Substitutions in a nanobody against a Synergistetes CoA ligase

The target is 3-[(3aS,4S,7aS)-7a-methyl-1,5-dioxo-octahydro-1H-inden-4-yl]propanoyl:CoA ligase from Synergistetes bacterium ADurb.BinA166, possibly a single domain of it.

Target sequence: MYPQEVEAILQTHPAIEQAIVVGIPHQVNGEVPKAYVKKKQGESLTPREVIDFCKKHLAHYKVPRSVEFIDAFPLSSTGKVLRRMLKKEAASNV

Starting nanobody, numbered sequentially along the chain: QVQLQESGGGLVQAGGSLRLSCAASGSVSSKSFMGWYRQAPGKQREFVAISGSTMENYAGSVKGRFTISRDNAKNTVYLQMNSLEPEDTAVYYCNVDGSGGRYWGQGTQVTVSA

Modelled complex:
């Protein structure tokens, strides 16, 4: 699964400040993408709009199956996003 | 707006235990991340532990000794600190990340004497 490619596409969206993509378990495909999206302040955006945007730019299997909006990402001591925590959280809620 | 209030800090001898509490006022989603960071004098604030809705993560230096837990009905996160070492001495800060942004408490001092 190529989360950096999906993140790069999402971050070209004018209403998205930051996106973090993690793989979550799927019965058929092994893993499917979930996107955590921080919107730019004052912007309106729905999960459907994010998915539709991805469909225009990505192969079907790379399109996030779900989108969750977040206003602040959990950070490590060095200020980097705790991707492992996001992945664990996403997998536990499948 | 979310306000965070830590309690439970204090002075303890090496090998001892403390339990920190952090109560959040206002609305905190069960999907928010609640956690603990610490800052020793002259050092940068560092990650200690974080709790999501069902999963936890710990800094390597505290894994096996510290346990984070969460009571969503009370909007409260706890940090059980066992086998404390002098190197654990710091101001411990409660943190909430997620919906509504990023919030910090004022901190509670933990001092571990040799």
């Amino acid at each position: 699964m190529y989360p950096q490619e999906v993140e790069a596409i999402l971050q070209t969206h004018p209403a998205i400040e930051q996106a973090i993509v993690v793989g979550i378990p799927h019965q058929v495909n092994g893993e499917v993408p979930k996107a955590y999206v921080k919107k730019k302040q004052g912007e309106s955006l729905t999960p459907r709009e994010v998915i539709d945007f991805c469909k225009k730019h990505l192969a079907h299997y790379k399109v996030p199956r779900s989108v969750e909006f977040i206003d602040a990402f959990p950070l490590s001591s060095t200020g980097k996003v705790l991707r492992r925590m996001l992945k664990k959280e996403a997998a536990s809620n499948v | 707006q979310v306000q965070l209030q830590e309690s439970g800090g204090g002075l303890v001898q090496a090998g001892g235990s403390l339990r920190l509490s952090c109560a959040a006022s206002g609305s905190v989603s069960s999907k928010s991340f609640m956690g603990w960071y610490r800052q020793a004098p002259g050092k940068q604030r560092e990650f200690v532990a974080i709790s999501g809705s069902t999963m936890e993560n710990y800094a390597g230096s505290v894994k096996g000794r510290f346990t984070i837990s969460r009571d969503n009905a009370k909007n409260t996160v706890y940090l059980q600190m066992n086998s404390l070492e002098p190197e654990d001495t710091a101001v411990y800060y409660c943190n909430v990340d997620g919906s509504g942004g990023r919030y910090w408490g004022q901190g509670t001092q933990v001092t571990v004497s040799a």

Every structure and effect described here comes from computational prediction, and none has been measured.

Candidate 1. G98F, in the nanobody's CDR3, makes predicted affinity fall sharply. In the parent, which is the best design so far, Gly98 forms backbone-to-backbone hydrogen bonds with Asp71 and Ala72 in a target loop. The candidate cannot be placed reliably on the target. Such close pairing of main chains may favor a residue with no side chain.

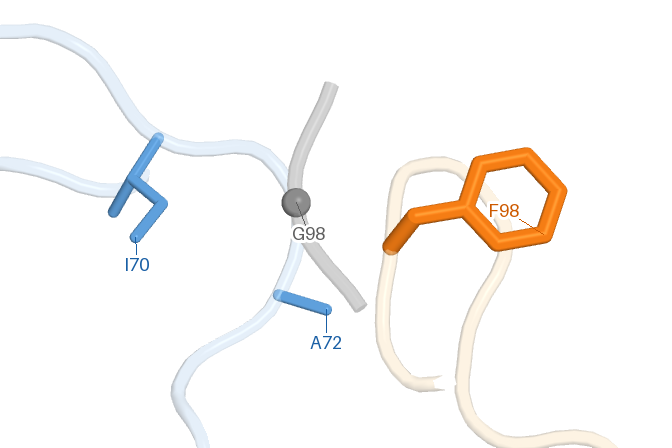
G98F beside target Ile70 and Ala72, with the old side chain gray, the new one orange and target residues blue, as in all close-ups. Dashes in these pictures mark polar contacts in a single prediction; some don't hold up in repeat predictions, and the text doesn't count them.

Candidate 2. With G98E, predicted affinity again falls a long way, and no dependable binding mode emerges. Glutamate would bring a negative charge near target Asp71, but since neutral phenylalanine also fares poorly, losing glycine's compactness or flexibility is the simpler inference.

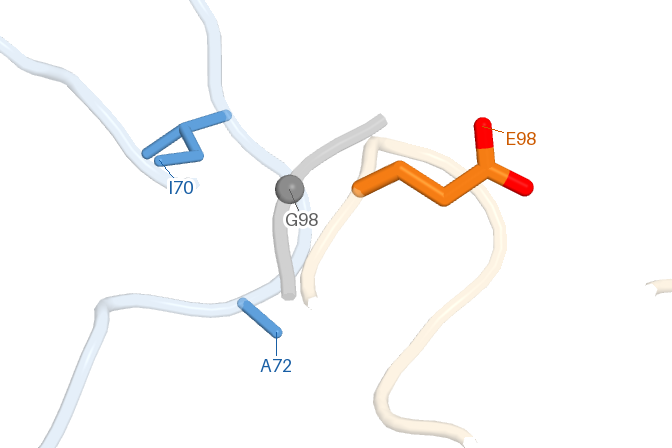
G98E overlaid on the parent's pose, near target Ile70 and Ala72.

Candidate 3. E56Q, in CDR2, raises predicted affinity. Glu56 only brushes Met85 and Lys88 on the target's helix, whereas Gln56 hydrogen-bonds to Lys88 through its backbone. Because the bond uses the main chain, removing the charge probably helps indirectly, by letting CDR2 settle against the helix. This candidate becomes the parent.

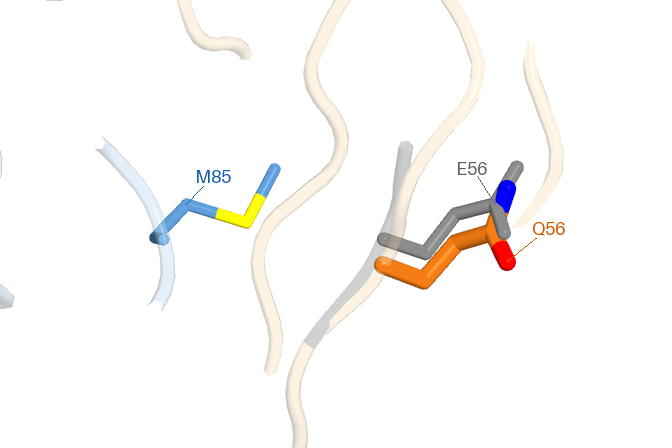
E56Q shown with target Met85.

Candidate 4. N57H/G101N/R102N brings a steep fall in predicted affinity. In the parent, Asn57 grazes target Met85 and Lys88, and Gly101 grazes Asp71 and Ala72. Arg102 does more, lying against target Ala72 and Leu75 and hydrogen-bonding to the backbone of Phe73. Shortening it could be costly, but the modelled complex is uncertain and the three effects cannot be separated.

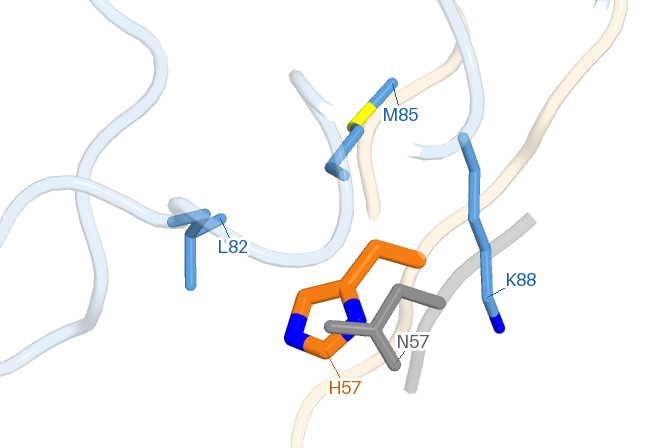
N57H with target Leu82, Met85 and Lys88.

Candidate 5. Predicted affinity falls heavily with M55F. The parent's Met55, in CDR2, rests against target Lys88 and Ser92, and the candidate has no trustworthy placement. A flexible methionine can presumably follow the helix surface in a way that a rigid ring cannot.

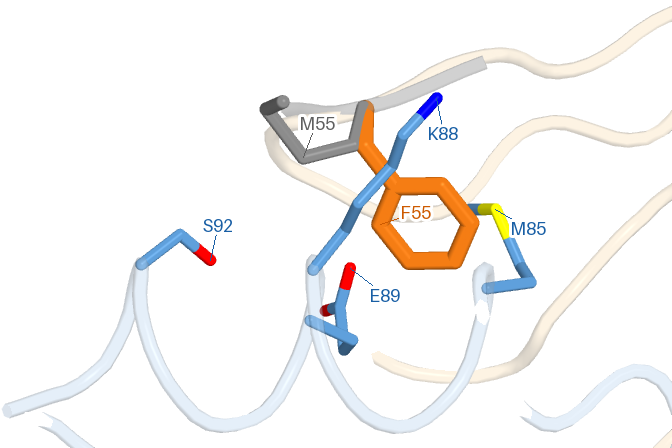
M55F superimposed on the parent's pose, with target Met85, Lys88, Glu89 and Ser92.

Candidate 6. K31L/T54N/G100Y leaves predicted affinity far below the parent's. Lys31, in CDR1, has only marginal contact with target Glu68 and Glu89, but the other two residues make hydrogen bonds: Thr54 to target Ser92, and the Gly100 backbone to Asp71. Both ends of the interface are thus altered at once, and without a reliable model no single substitution can be blamed.

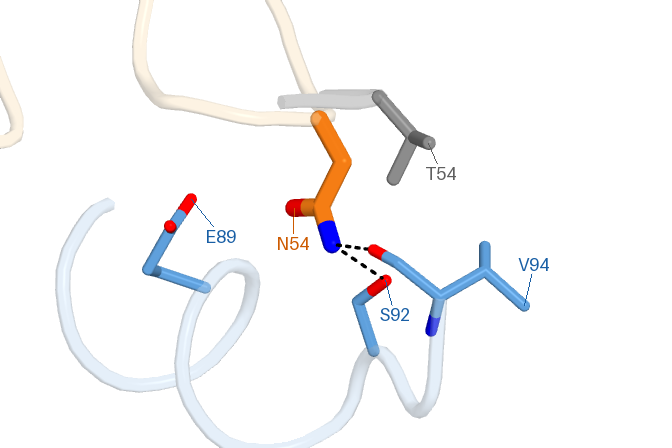
T54N near target Glu89, Ser92 and Val94.

Candidate 7. D97Y causes a large fall in predicted affinity. The parent's Asp97 sits against Ala72, Phe73 and Pro74 of the target loop. That nonpolar surface might seem to invite an aromatic ring, yet the candidate finds no convincing position. Tyrosine may be too bulky so near the backbone pairing at Gly98.

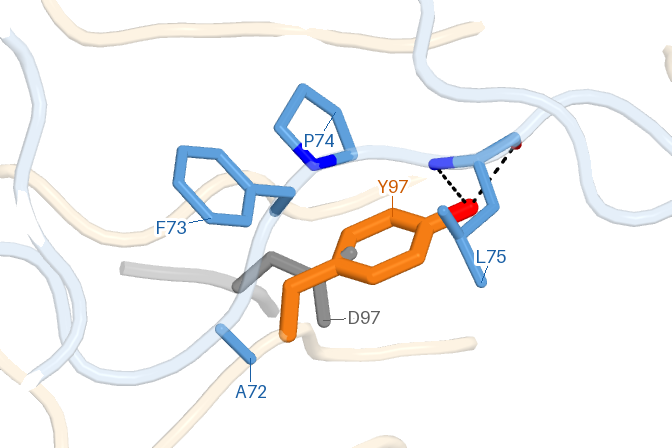
D97Y alongside target Ala72, Phe73, Pro74 and Leu75.

Candidate 8. S53A leaves predicted affinity essentially unchanged. Ser53, in CDR2, hydrogen-bonds to target Glu89 through both its backbone and its side chain, and Ala53 keeps only the backbone bond. The hydroxyl therefore seems dispensable, perhaps because water is an equally good partner for the glutamate. The parent keeps serine.

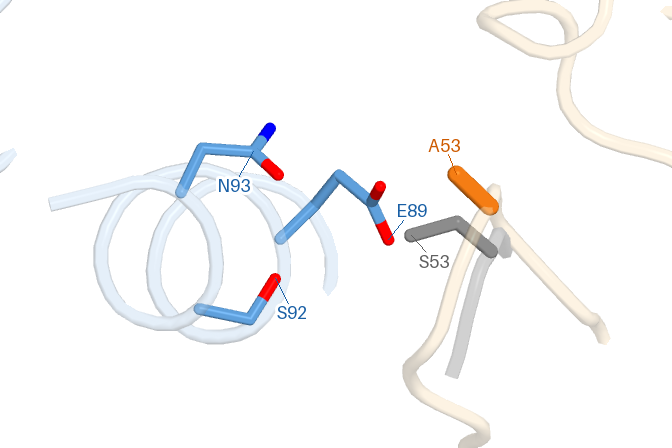
S53A with target Glu89, Ser92 and Asn93.

Candidate 9. Predicted affinity rises with N57D. Where Asn57 only skims target Met85 and Lys88, Asp57 forms salt bridges with Arg84 and Lys88. These two basic residues lie one helical turn apart, so a single carboxylate can reach both without added bulk. That gain apparently outweighs a new proximity between the like charges of nanobody Lys63 and target Arg84. The parent now carries E56Q/N57D.

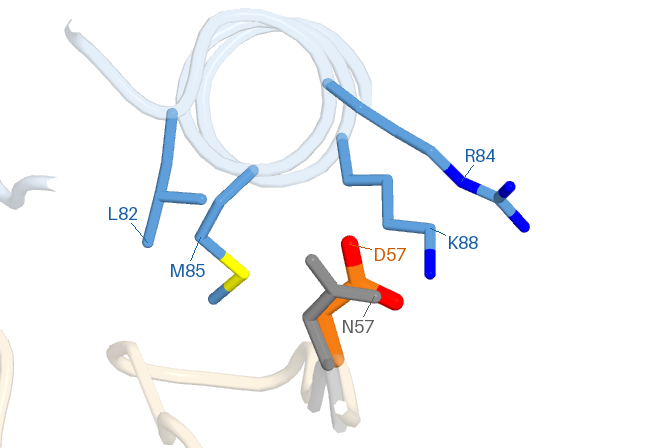
N57D among target Leu82, Arg84, Met85 and Lys88.

Candidate 10. G101D sends predicted affinity sharply down. Gly101 has little contact with target Asp71 and Ala72, yet replacing it leaves the binding mode unresolved. Repulsion from Asp71 is possible, as is a need for glycine in shaping CDR3. A position can matter even when it hardly meets the target.

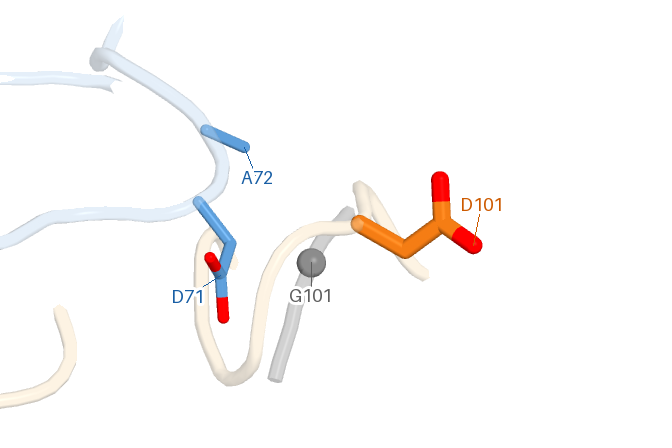
G101D placed on the parent's pose, beside target Asp71 and Ala72.

Candidate 11. For S53T/Q56D/S99Y, predicted affinity falls substantially. Thr53 keeps both bonds to target Glu89. Tyr99, replacing a serine at the fringe of the interface, hydrogen-bonds to target Glu68 and leans on Ile70, while nanobody Lys31 gains a salt bridge to Glu68. However, Asp56 loses the bond to target Lys88 and all steady contact, Asp57 loses its bridge to Lys88, and Thr54 no longer hydrogen-bonds to Ser92. The loosening of CDR2 plausibly outweighs the gains, though no one substitution is isolated.

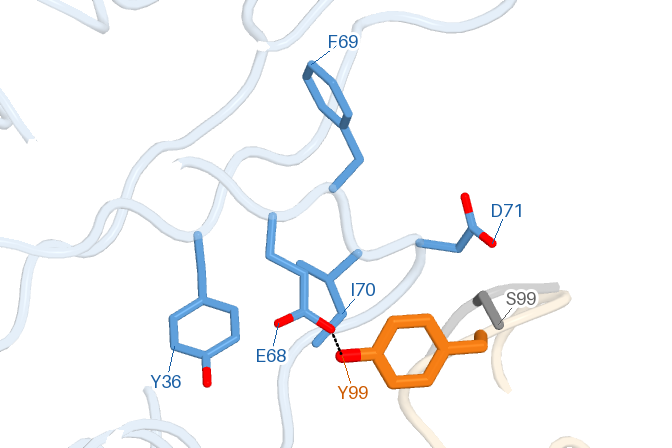
S99Y with target Tyr36, Glu68, Phe69, Ile70 and Asp71.

Candidate 12. A large fall in predicted affinity follows F33N/S53H/G98R. The parent's Phe33, in CDR1, spans the target's loop and helix, touching Pro74, Met85, Leu86 and Glu89, and a small polar asparagine is unlikely to fill that space. Ser53, which bonds to target Glu89, is enlarged too, and the sensitive Gly98 is replaced. No credible complex results, and any of the three could be responsible.

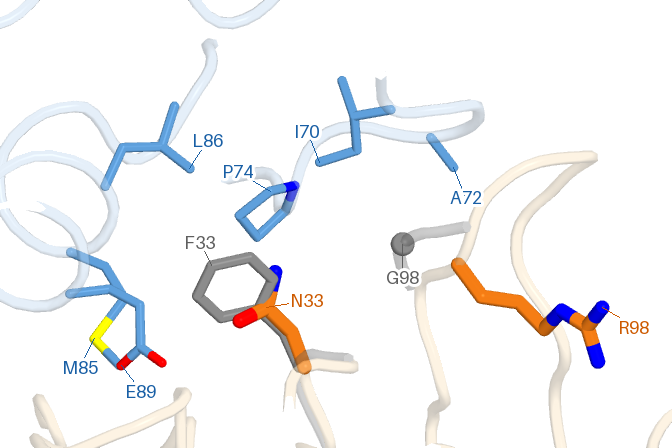
F33N and G98R overlaid on the parent's pose, with target Ile70, Ala72, Pro74, Met85, Leu86 and Glu89.

Candidate 13. F33L/S51D/D97F also lowers predicted affinity greatly. Leu33 stays hydrophobic but gives up the ring. Asp51 puts a charge where serine lightly touches target Met85, and Phe97 again brings an aromatic group to the site facing Ala72, Phe73 and Pro74. The placement is too uncertain to show which matters most, although the result echoes D97Y.

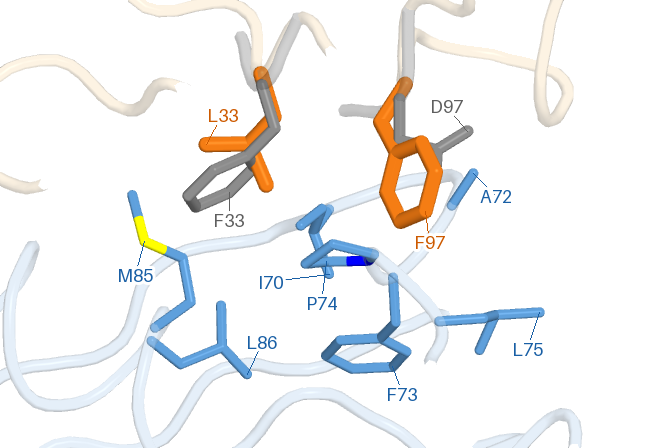
F33L and D97F set on the parent's pose, with target Ile70, Ala72, Phe73, Pro74, Leu75, Met85 and Leu86.

Candidate 14. Under G98Y, predicted affinity falls steeply. Tyr98 retains the backbone bonds to target Asp71 and Ala72, lies against Glu68 and Ile70, and hydrogen-bonds to Glu68. Nanobody Thr54 also gains a backbone bond to Glu89, and the only loss is Arg102's contact with target Ala72. These contacts do not explain the fall. Every replacement of Gly98 has fared poorly, which suggests that the loop's conformation depends on glycine.

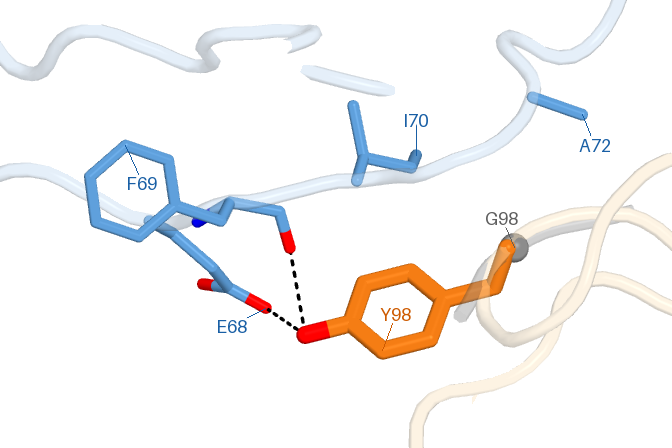
G98Y next to target Glu68, Phe69, Ile70 and Ala72.

Candidate 15. S30R/D97S/S99L produces a rise in predicted affinity. Arg30, like the serine before it, has no steady contact, and Leu99 remains peripheral, near target Phe69, Ile70 and Asp71. Ser97 touches only Ala72, where aspartate also reached Phe73 and Pro74. Elsewhere, Thr54 gains a backbone bond to target Glu89, and nanobody Lys63 is no longer close to Arg84. A small neutral residue may suit the nonpolar loop better than a carboxylate, but the credit cannot be assigned. All three substitutions join the parent.

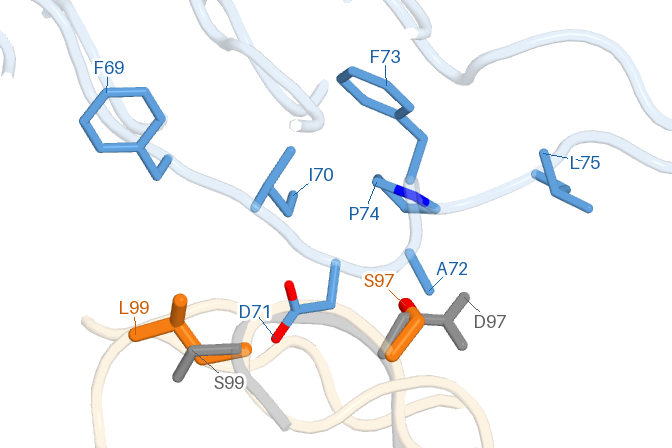
D97S and S99L along target Phe69, Ile70, Asp71, Ala72, Phe73, Pro74 and Leu75.

Candidate 16. Predicted affinity falls far with D57E/G100Y/G101K. Glu57 preserves both salt bridges and adds contact with target Arg84 and Met85. Tyr100 loses the glycine's backbone bond to target Asp71, although the Lys101 backbone now makes one. Across the interface, Thr54 and Met55 lose their backbone bonds to target Glu89. Replacing two CDR3 glycines may shift how the whole nanobody sits, but a cost from the longer Glu57 cannot be excluded.

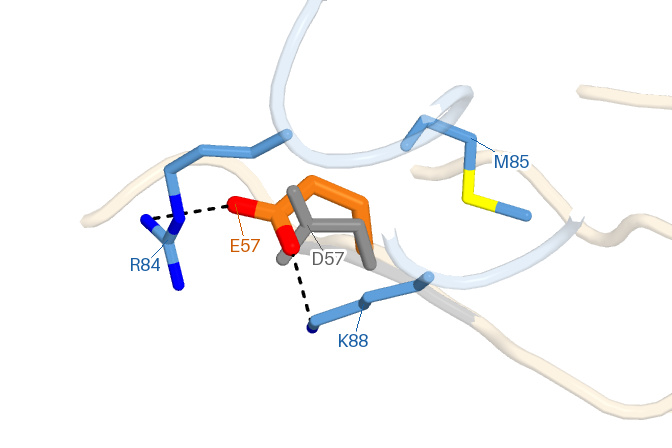
D57E facing target Arg84, Met85 and Lys88.

Candidate 17. F33T/D57W/Y58Q gives a large fall in predicted affinity. The nanobody adopts a different pose, in which Thr33 touches only target Ala72. Trp57, without the salt bridges, hydrogen-bonds to the Ala72 backbone and covers Pro74, Met85, Leu86 and Glu89, the patch formerly held by Phe33. Position 58 stays marginal, moving from target Arg84 to Met85. The patch seems to attract an aromatic ring, but filling it from position 57 does not make up for the original arrangement.

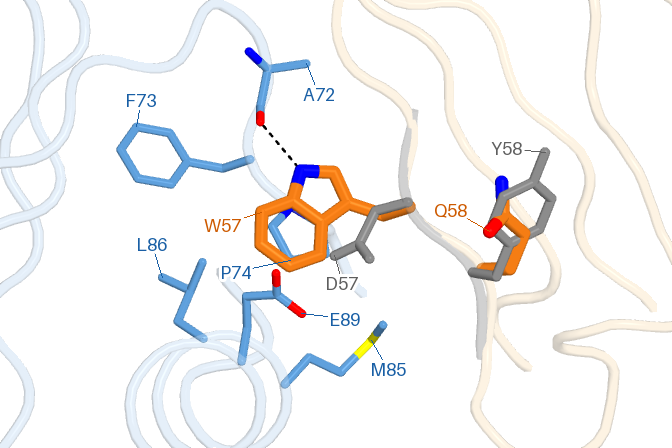
D57W and Y58Q, with the parent laid onto the new pose, near target Ala72, Phe73, Pro74, Met85, Leu86 and Glu89.

Candidate 18. S97F makes predicted affinity fall considerably. Phe97 exchanges the serine's contact with target Ala72 for contacts with Phe73 and Pro74, while Thr54 and Met55 lose their backbone bonds to Glu89. As a single substitution, it supports the inference from D97Y that a ring is too large here, perhaps levering CDR2 away from the helix.

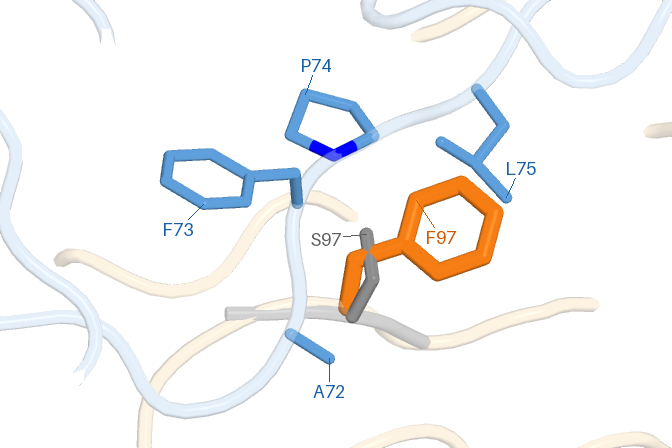
S97F against target Ala72, Phe73, Pro74 and Leu75.

Candidate 19. With L99R, predicted affinity holds about level. Arg99, like leucine, only skirts target Phe69, Ile70 and Asp71, and it forms no salt bridge. Nanobody Phe47 loses its packing against target Ser77, and Thr54 and Met55 lose their backbone bonds to Glu89. Position 99 thus seems tolerant, and losing those backbone bonds cannot by itself account for the falls in candidates 16 and 18. Leucine stays.

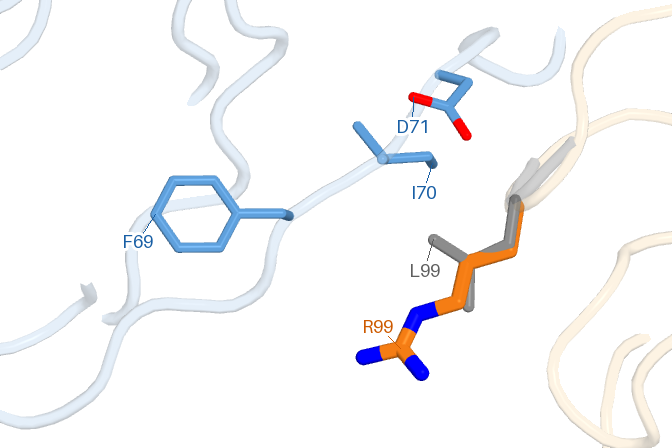
L99R near target Phe69, Ile70 and Asp71.

The best design overall is candidate 15, which carries S30R/E56Q/N57D/D97S/S99L. Its predicted affinity is far above that of the starting nanobody, and its interface is modelled with confidence.

Final sequence: QVQLQESGGGLVQAGGSLRLSCAASGSVSRKSFMGWYRQAPGKQREFVAISGSTMQDYAGSVKGRFTISRDNAKNTVYLQMNSLEPEDTAVYYCNVSGLGGRYWGQGTQVTVSA

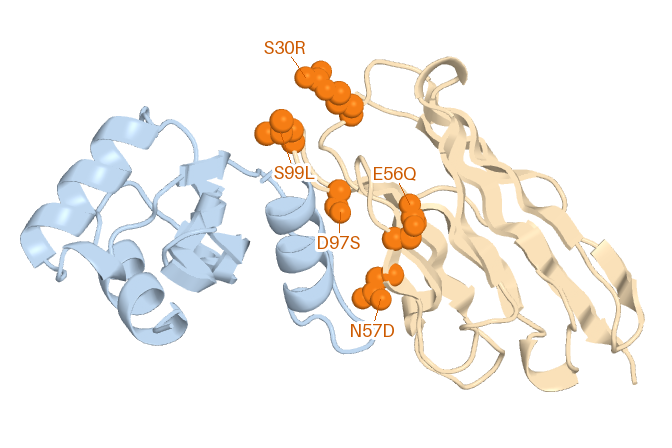
The whole final complex, with the target pale blue, the nanobody pale orange and the side chains that differ from the start as orange spheres.

The predictions favor a binder that holds the target's loop and helix together. Between them, nanobody Phe33 covers target Pro74, Met85, Leu86 and Glu89. An aromatic ring looks well suited there, although it was only ever replaced alongside other substitutions. Around it, Ile50 meets target Leu82 and Met85, framework Phe47 meets Ser76, Ser77 and Leu82, and framework Tyr37 hydrogen-bonds to the Leu75 backbone. These three nanobody residues were never varied.

Along the helix, the predictions favor aspartate at nanobody position 57 to pair with target Arg84 and Lys88, neutral glutamine at 56, and flexible methionine at 55. Thr54 bonds to target Glu89 and Ser92, while either serine or alanine serves at 53.

Against the target loop, they favor a slim CDR3 that binds largely through its backbone. That means a small residue such as serine at 97 and glycine at 98, 100 and 101, with the clearest evidence at 98. Arg102 reaches target Ala72, Phe73 and Leu75, and position 99 accepts leucine or arginine. The substitutions to avoid are aromatic rings at 55 or 97, an acid at 56, and replacements of the CDR3 glycines, even when the new side chain adds contacts in the model.